# Mutating a nanobody against a Dehalogenimonas universal stress protein

The nanobody covers the ends of two helices, and the loops that follow them, on a nucleotide-binding universal stress protein (UspA family) from Dehalogenimonas. All structures and outcomes here are computed predictions, plausible but unverified by experiment.

Target sequence: MNKFHTILVPVAGRPEDEDALEMACQLARLSGDVKVIVTNIISIDRSLPLDAEVESEIAKSEAILARFENLAKKFGYPIETNLLQARLVAPAIVDEAVEQKADAIVIGSAYKTRFGEFSLGDVVPYILQHAPCRVILNHRPASL

Starting nanobody: EVQLVESGGGLVQAGGSLRLSCVASGITVKDTFMAWYRQPPGNERDWVATIFGSKIIYADSVKGRFTVSRDNAKNTLYLQMNSLEPEDTATYYCWDGLRYIWGQGTLVTVSS

Here is the predicted structure of the unmutated complex.
């Protein structure tokens, strides 16, 4: 059985992100010496400085992270939260995994199609290709 | 500075009961994530129960038999273990989840 020391859970506030957090908490709770970091990325348009503080976006991010702190209490494992600003969400997640020395990225996805075919969107495939560590994908099928 | 000291372990026959205590110093038990874990001989550590505020969550294997409580005046967390089975034999650890601090453990042996 592989040991985890740091698990990164990127969230955007979708229902599948809650599933990802639940899985991460269950994995971490097995040993109790695992840090779970929940990260929300604010995408900053190139017309603005990267450190621009858009109050409405910051408020949305803080509300998402607060909700996930409450979910972590329900799931019975403590988390750390952070808010990041970046031009591109997926590279920022990979960079954060490196920065935090994450052993795993736990990501939620839900069934969706693009042009009539199954799609994971743009973020998940990028992370699967470039992650510095294991990626655990918790996927909601079409029937859920 | 933060210390967790477990006590109350010992030898007990199957079907018996035992209450473990975890006395905390340097933290306030009501304001943190606290948990009980156990490590059976030769096996990996298993989660037993977690308490944060008024919420308590139990592992399926102990639900209905074990009860977590606390005494805030004594800054002490308790694990009441009833209907003990040989598979409950383990070293039991108290844990502070915000600081990732463990107690030294207390051994519980359940004989058939």
């Amino acid at each position: 059985m592989n040991k985890f020391h740091t698990i990164l859970v990127p969230v955007a506030g979708r229902p599948e992100d809650e599933d990802a957090l639940e899985m991460a908490c269950q994995l971490a709770r097995l040993s109790g010496d695992v840090k779970v970091i929940v990260t929300n990325i604010i995408s900053i348009d190139r017309s603005l400085p990267l450190d621009a503080e858009v109050e409405s976006e910051i408020a949305k991010s803080e509300a998402i992270l607060a909700r996930f702190e409450n979910l972590a209490k329900k799931f019975g494992y403590p988390i750390e939260t952070n808010l990041l600003q970046a031009r591109l969400v997926a590279p920022a997640i990979v960079d954060e995994a490196v920065e935090q020395k994450a052993d795993a990225i736990v990501i939620g996805s839900a069934y969706k199609t693009r042009f009539g075919e199954f799609s994971l969107g743009d973020v998940v495939p990028y992370i699967l290709q470039h992650a510095p560590c294991r990626v655990i994908l918790n996927h909601r099928p079409a029937s859920l | 500075e933060v210390q967790l000291v477990e006590s109350g372990g010992g030898l007990v026959q199957a079907g018996g009961s035992l209450r473990l205590s975890c006395v905390a110093s340097g933290i306030t038990v009501k304001d943190t994530f606290m948990a009980w874990y156990r490590q059976p001989p030769g096996n990996e550590r298993d989660w037993v129960a977690t308490i944060f505020g008024s919420k308590i969550i139990y592992a399926d294997s102990v639900k209905g038999r074990f009860t977590v409580s606390r005494d805030n005046a004594k800054n002490t967390l308790y694990l009441q273990m009833n209907s003990l089975e040989p598979e409950d034999t383990a070293t039991y650890y108290c844990w502070d989840g915000l600081r990732y601090i463990w107690g030294q453990g207390t051994l519980v042996t359940v004989s058939s």

Numbering is sequential along each chain and follows no antibody scheme. Initially, binder F33, T50 and F52 meet the target's K73–P78 stretch. Framework residues Y37, R45, W47 and W102, along with CDR3 residue Y100, meet target R29–V34. Binder W95 spans both stretches.

## F33→I/F52→H/Y100→F

Binder F33 rests on target K73, G76, Y77 and P78, and F52 on K73. Y100 lies against target D33 and V34, hydrogen-bonding to the V34 backbone. Where these three mutations are made, predicted affinity falls steeply.

No reliable pose emerges. Losing aromatic packing may contribute, but the mutations cannot be judged separately. The starting design remains the incumbent, the best so far.

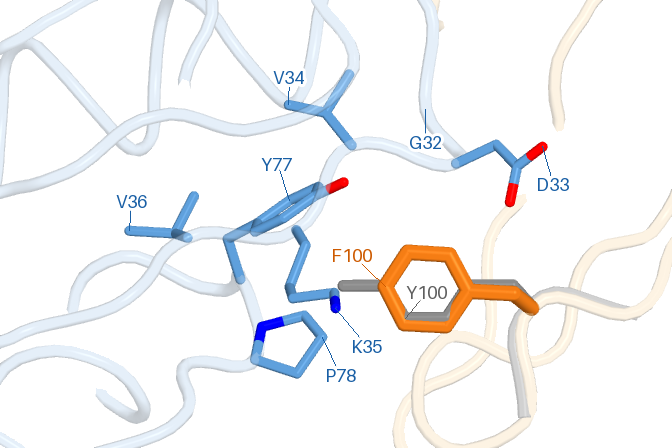
Y100→F near target G32–V36, Y77 and P78, with the old side chain gray, the new one orange and target residues blue. Only one of the repeated predictions is pictured each time, with dashes for its possible hydrogen bonds; only those that persist from model to model count as bonds in the text.

## M34→L

M34, in CDR1, has no steady contact with the target. Predicted affinity after M34→L: improved.

L34 has none either. Binder W95 and W102 gain packing on target D33, while W95 leaves target P78 and the backbone hydrogen bonds from W95 and Y100 disappear. Position 34 usually faces the nanobody's core, so the benefit may be indirect. L34 is carried forward.

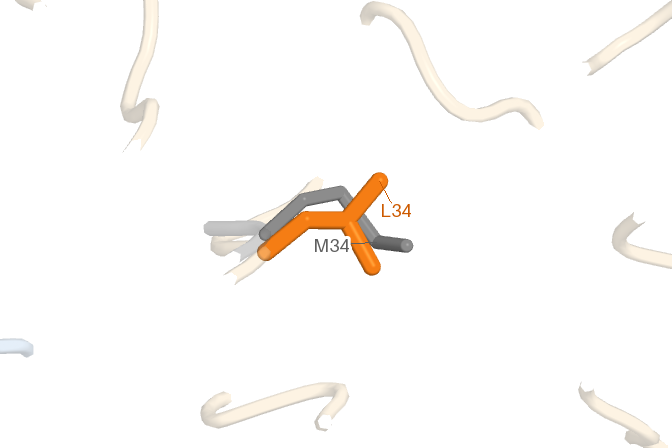
M34→L, with no target residue close enough to draw.

## I57→T/G97→V/Y100→N

Binder I57 grazes target K74–G76, G97 grazes P78, and Y100 sits against D33. This variant, modelled against the target: a large loss in affinity.

The model finds no convincing placement. Restricting the CDR3 glycine or removing the tyrosine ring could be responsible, though neither is isolated. The incumbent stays.

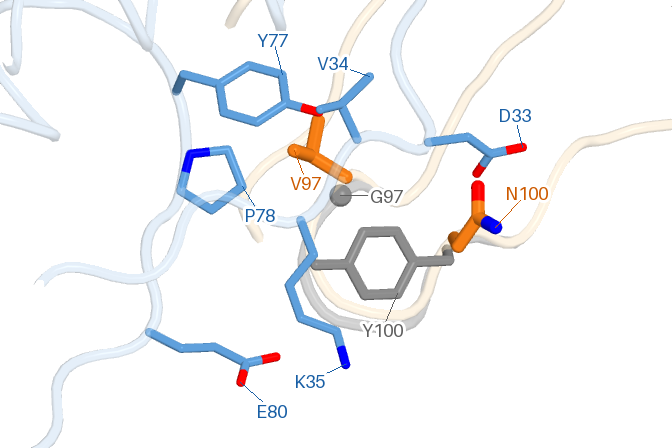
Y100→N and G97→V laid onto the incumbent's pose, near target D33–K35, Y77 and P78.

## K55→F

K55, in CDR2, only brushes target K73 and K74. Where K55→F is made, predicted affinity is roughly preserved.

F55 packs against both lysines. Binder T50 and W95 gain hydrogen bonds to the backbones of target G76 and G32, respectively, and W95 trades target D33 for P78. The added contacts bring no clear benefit, and the incumbent is unchanged.

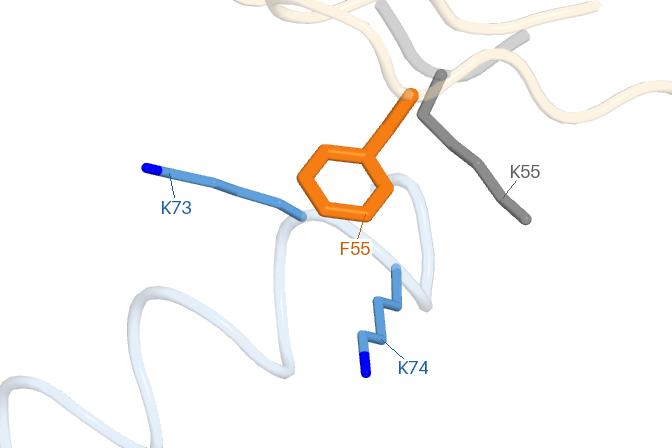
K55→F beside target K73 and K74.

## K55→F/I57→V

Binder K55 skims target K73 and K74, while I57 skims K74–G76. Predicted affinity after the pair: improved.

F55 again covers both lysines, the T50 and W95 hydrogen bonds appear again, and V57 settles on target G76. Since K55→F alone is neutral, I57→V makes the difference, at least alongside F55. The shorter valine may fit more closely against the backbone that glycine leaves exposed. Both mutations join the incumbent.

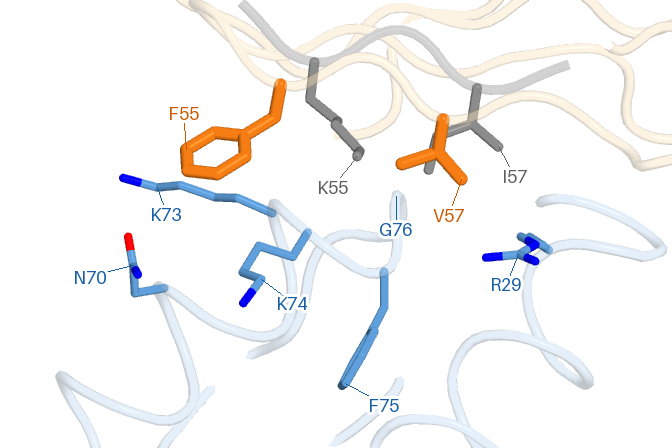
I57→V and K55→F near target R29, N70 and K73–G76.

## T50→S/G97→N/Y100→R

Binder T50 packs against target G76 and hydrogen-bonds to its backbone. G97 lightly touches target P78, as Y100 now does G32–K35 and Y77. For this variant, the model predicts a large loss in affinity.

Without a dependable pose, contacts cannot show which mutation does the damage. None is kept.

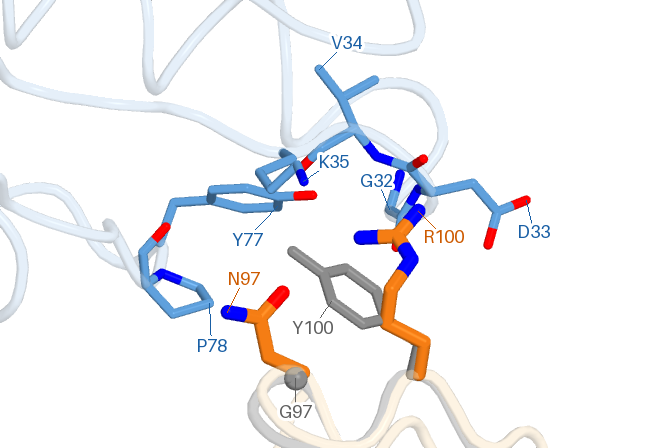
Y100→R and G97→N laid onto the incumbent's pose, near target G32–K35, Y77 and P78.

## G97→I

Binder G97 makes only glancing contact with target P78. With G97→I, predicted affinity drops sharply.

This single mutation is enough to leave the pose unresolved. A β-branched side chain may crowd the interface or disfavor a CDR3 backbone shape that glycine allows. G97 stays.

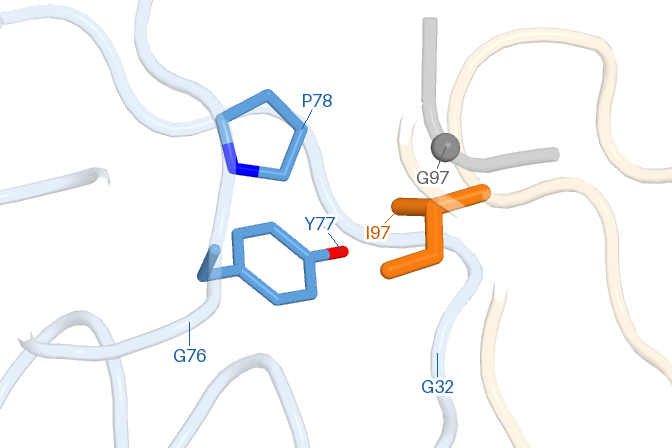
G97→I near target G32 and G76–P78.

## V57→Q

Binder V57 rests on target G76. Predicted affinity after V57→Q: greatly reduced.

Q57 exchanges that packing for a hydrogen bond to the target K74 backbone. The bond probably fails to repay the lost nonpolar fit and the cost of stripping water from an amide. V57 stays.

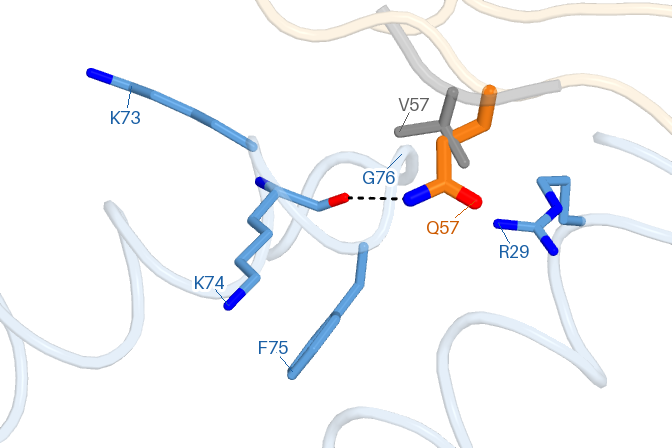
V57→Q near target R29 and K73–G76.

## F33→D/T50→N/L98→I

Binder F33 covers target K73 and G76–P78, T50 bonds to the G76 backbone, and L98 grazes P78. This variant, modelled against the target: a severe loss in affinity.

No trustworthy pose results. Replacing a central ring with a carboxylate is a plausible cause, but two other mutations accompany it. The incumbent stands.

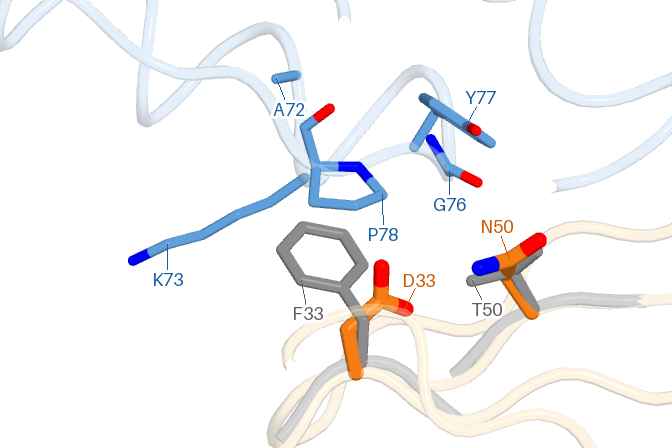
F33→D and T50→N laid onto the incumbent's pose, near target A72, K73 and G76–P78.

## F52→S/F55→K/V57→F

In CDR2, F52 lies on target K73, F55 on K73 and K74, and V57 on G76. Where all three are mutated, predicted affinity plunges.

S52 and K55 scarcely reach the target lysines. F57 contacts target K74 and G76, but binder T50 loses its hydrogen bond. Uncovering the lysines while adding bulk at 57 may unseat CDR2. The variant is set aside.

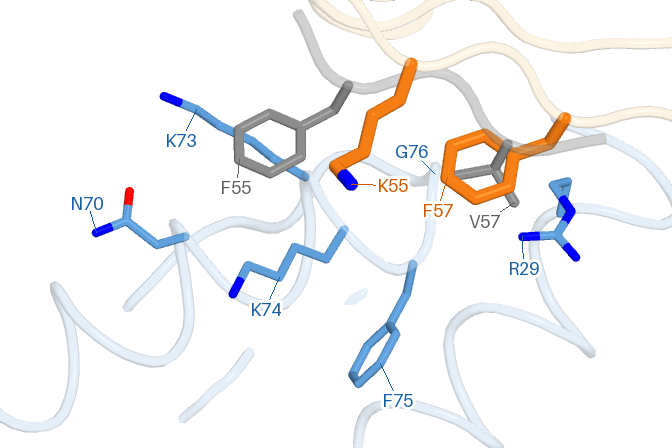
V57→F and F55→K near target R29, N70 and K73–G76.

## G97→F

Binder G97 just reaches target P78. Predicted affinity after G97→F: reduced.

F97 packs against target G32, Y77 and P78, while binder W95 loses the last two, suggesting that the new ring displaces the tryptophan. Phenylalanine costs less than the smaller isoleucine, so shape probably matters as well as size. Glycine is retained.

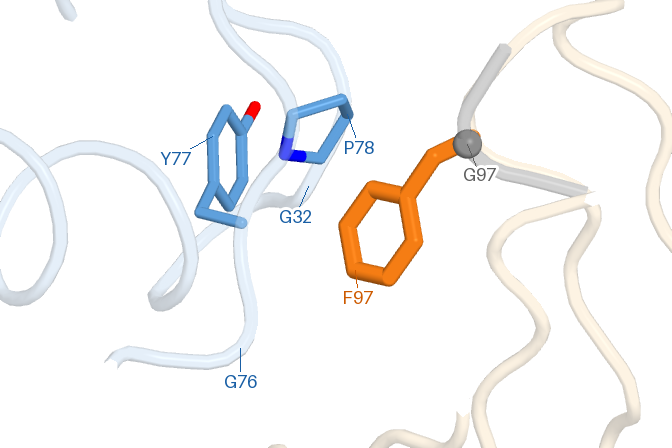
G97→F near target G32 and G76–P78.

## F33→G/F52→V

Binder F33 and F52 share target K73, and F33 also covers G76–P78. This variant, by computation: a large loss in affinity.

The pose becomes uncertain. Removing both rings probably leaves too little surface against this helix end, though their shares are unknown. The incumbent holds.

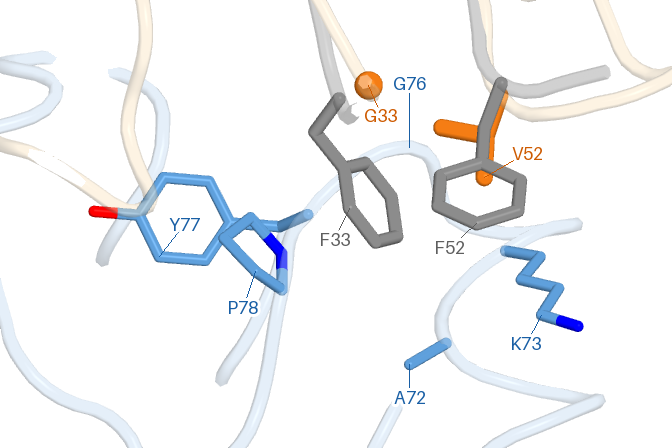
F33→G and F52→V laid onto the incumbent's pose, near target A72, K73 and G76–P78.

## S54→D/R99→S

Neither binder S54 nor R99 steadily touches the target. Where S54→D/R99→S is made, predicted affinity declines.

The replacements also lack steady contacts, so the interface offers no explanation. A more negative net charge or altered loop preferences could be involved. The pair is dropped.

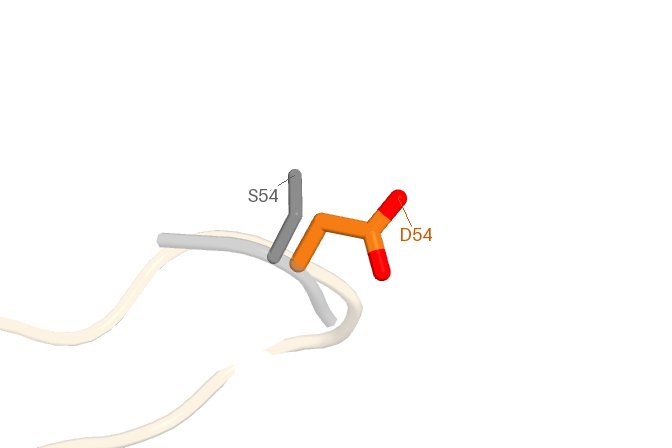
S54→D, with no target residue near enough to show.

## F52→M/G97→D/Y100→S

Binder F52 leans on target K73, while G97 grazes P78 and Y100 skims G32–K35 and Y77. Predicted affinity after these mutations: greatly reduced.

The model cannot place the binder reliably. G97→D is a suspect, given the single mutations at that position, but is not isolated. The incumbent remains.

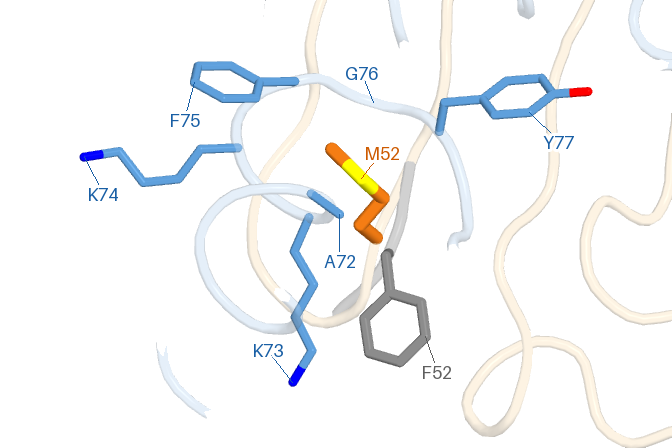
F52→M laid onto the incumbent's pose, near target A72–Y77.

## F52→S/G53→D/S54→D

Binder F52 contacts target K73, whereas G53 and S54 have no steady partner. This variant, modelled against the target: a gain in affinity.

S52 still packs against target K73, and D53 adds both packing and a salt bridge to it. D54 makes no steady contact. The smaller serine may give aspartate access to the lysine, but no mutation earns sole credit. Both F52→S and S54→D appear earlier in losing combinations, so context seems important. All three are carried forward.

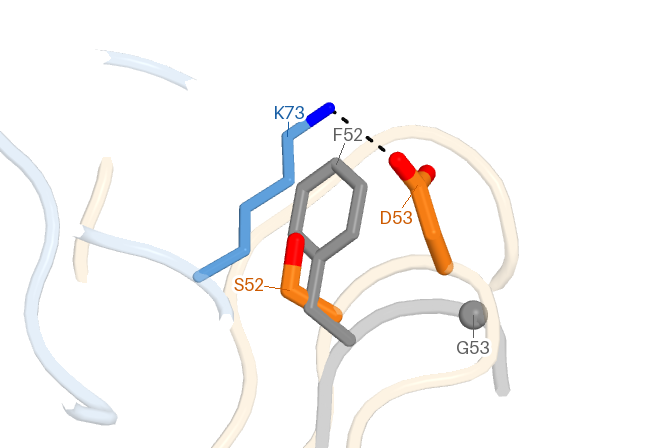
F52→S and G53→D beside target K73.

## F33→Y

Binder F33 sits on target K73 and G76–P78. With F33→Y, predicted affinity is essentially preserved.

Y33 keeps those contacts, reaches target A72 and hydrogen-bonds to the K73 backbone. The ring seems to do the work, with the hydroxyl perhaps only trading water for a protein partner. The incumbent keeps F33.

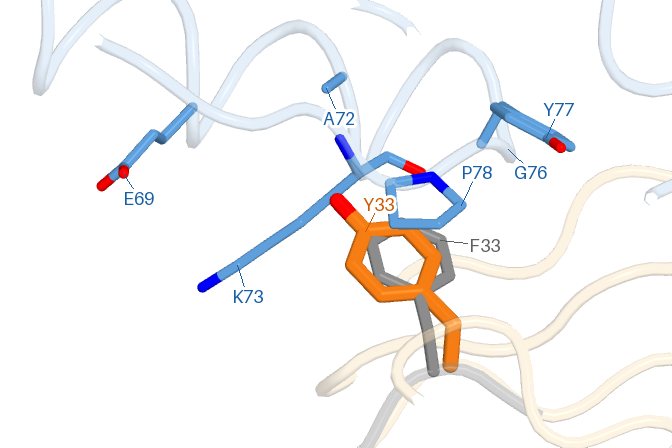
F33→Y near target E69, A72, K73 and G76–P78.

## S52→Y/W95→F

Binder S52 touches target K73. W95 spans target G32, Y77 and P78 and hydrogen-bonds to the G32 backbone. Predicted affinity after the pair: much reduced.

Y52 contacts target K73 and P78, while F95 retains only packing on G32. Binder R45 loses its bonds to target S31 and D33, and W102 leaves G32. Phenylalanine lacks tryptophan's reach and NH donor, which likely matters, although Y52 may contribute. Neither mutation is kept.

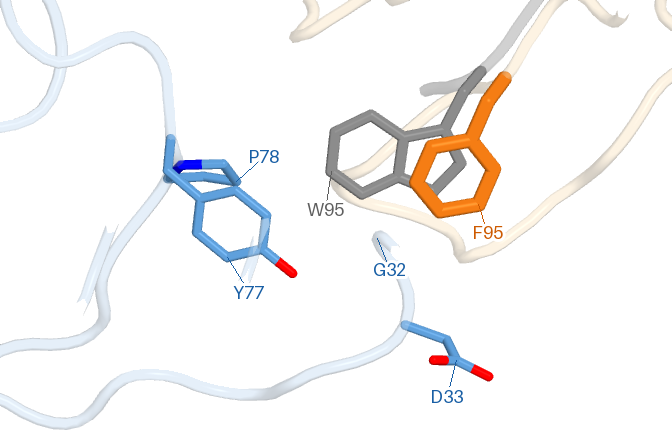
W95→F near target G32, D33, Y77 and P78.

## D53→H

Binder D53 packs against target K73 and forms a salt bridge with it. Variant D53→H, modelled against the target: no appreciable change in affinity.

H53 keeps the packing without the salt bridge. Binder F33 gains target A72, while V57 loses its packing on G76 and W102 a hydrogen bond to D33. The charge pair at 53 thus appears dispensable. The incumbent retains D53.

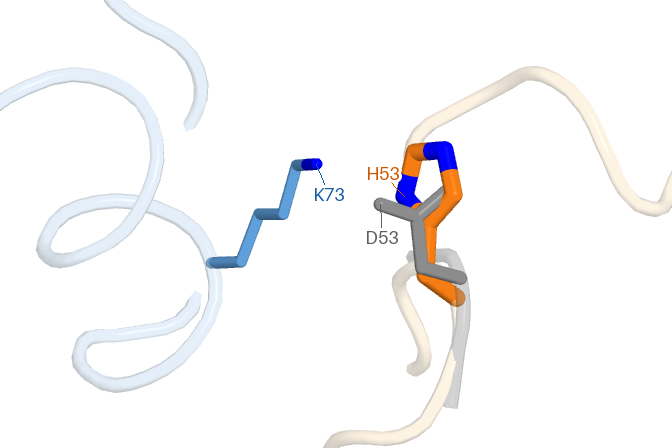
D53→H beside target K73.

## M34→L/F52→S/G53→D/S54→D/K55→F/I57→V

The best design overall carries these six mutations. Its predicted affinity is far better than the starting design's, and its interface is modelled with confidence.

Final sequence: EVQLVESGGGLVQAGGSLRLSCVASGITVKDTFLAWYRQPPGNERDWVATISDDFIVYADSVKGRFTVSRDNAKNTLYLQMNSLEPEDTATYYCWDGLRYIWGQGTLVTVSS

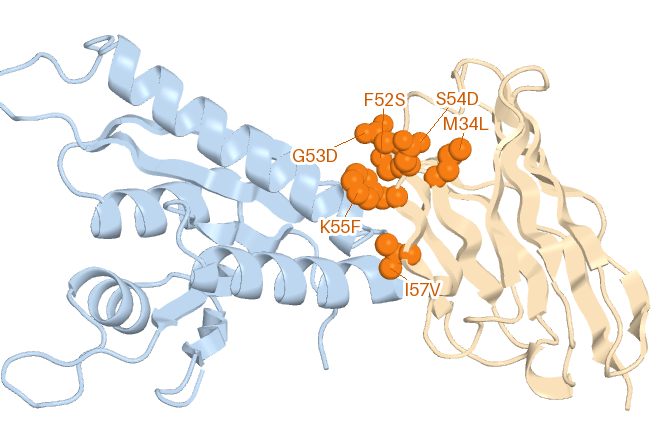
The final complex, with the target pale blue, the binder pale orange and the mutated side chains as orange spheres.

## What this target wants from a binder

The predictions favor an aromatic center over target G76–P78: phenylalanine or tyrosine at binder position 33, and tryptophan at 95 reaching across to target G32. Binder Y37, R45, T50 and W95 hydrogen-bond to the backbones of target R29, S31, G76 and G32, respectively. Binder W47 packs against target R29, while R45, Y100 and W102 engage D33. The framework contacts are never mutated, and T50, W95 and Y100 change only in combinations, so their individual requirements remain uncertain.

In CDR2, the model favors a compact nonpolar valine at 57, paired with F55 against the target lysines. It also favors S52, D53 and D54 as a group, with histidine doing about as well at 53. Leucine at binder position 34 helps without steadily touching the target.

The predictions argue against replacing binder G97, placing glutamine at 57, or using combinations that remove the ring at 33 or shrink W95. A new hydrogen bond or added packing is no assurance of better predicted affinity, especially when it displaces an existing contact.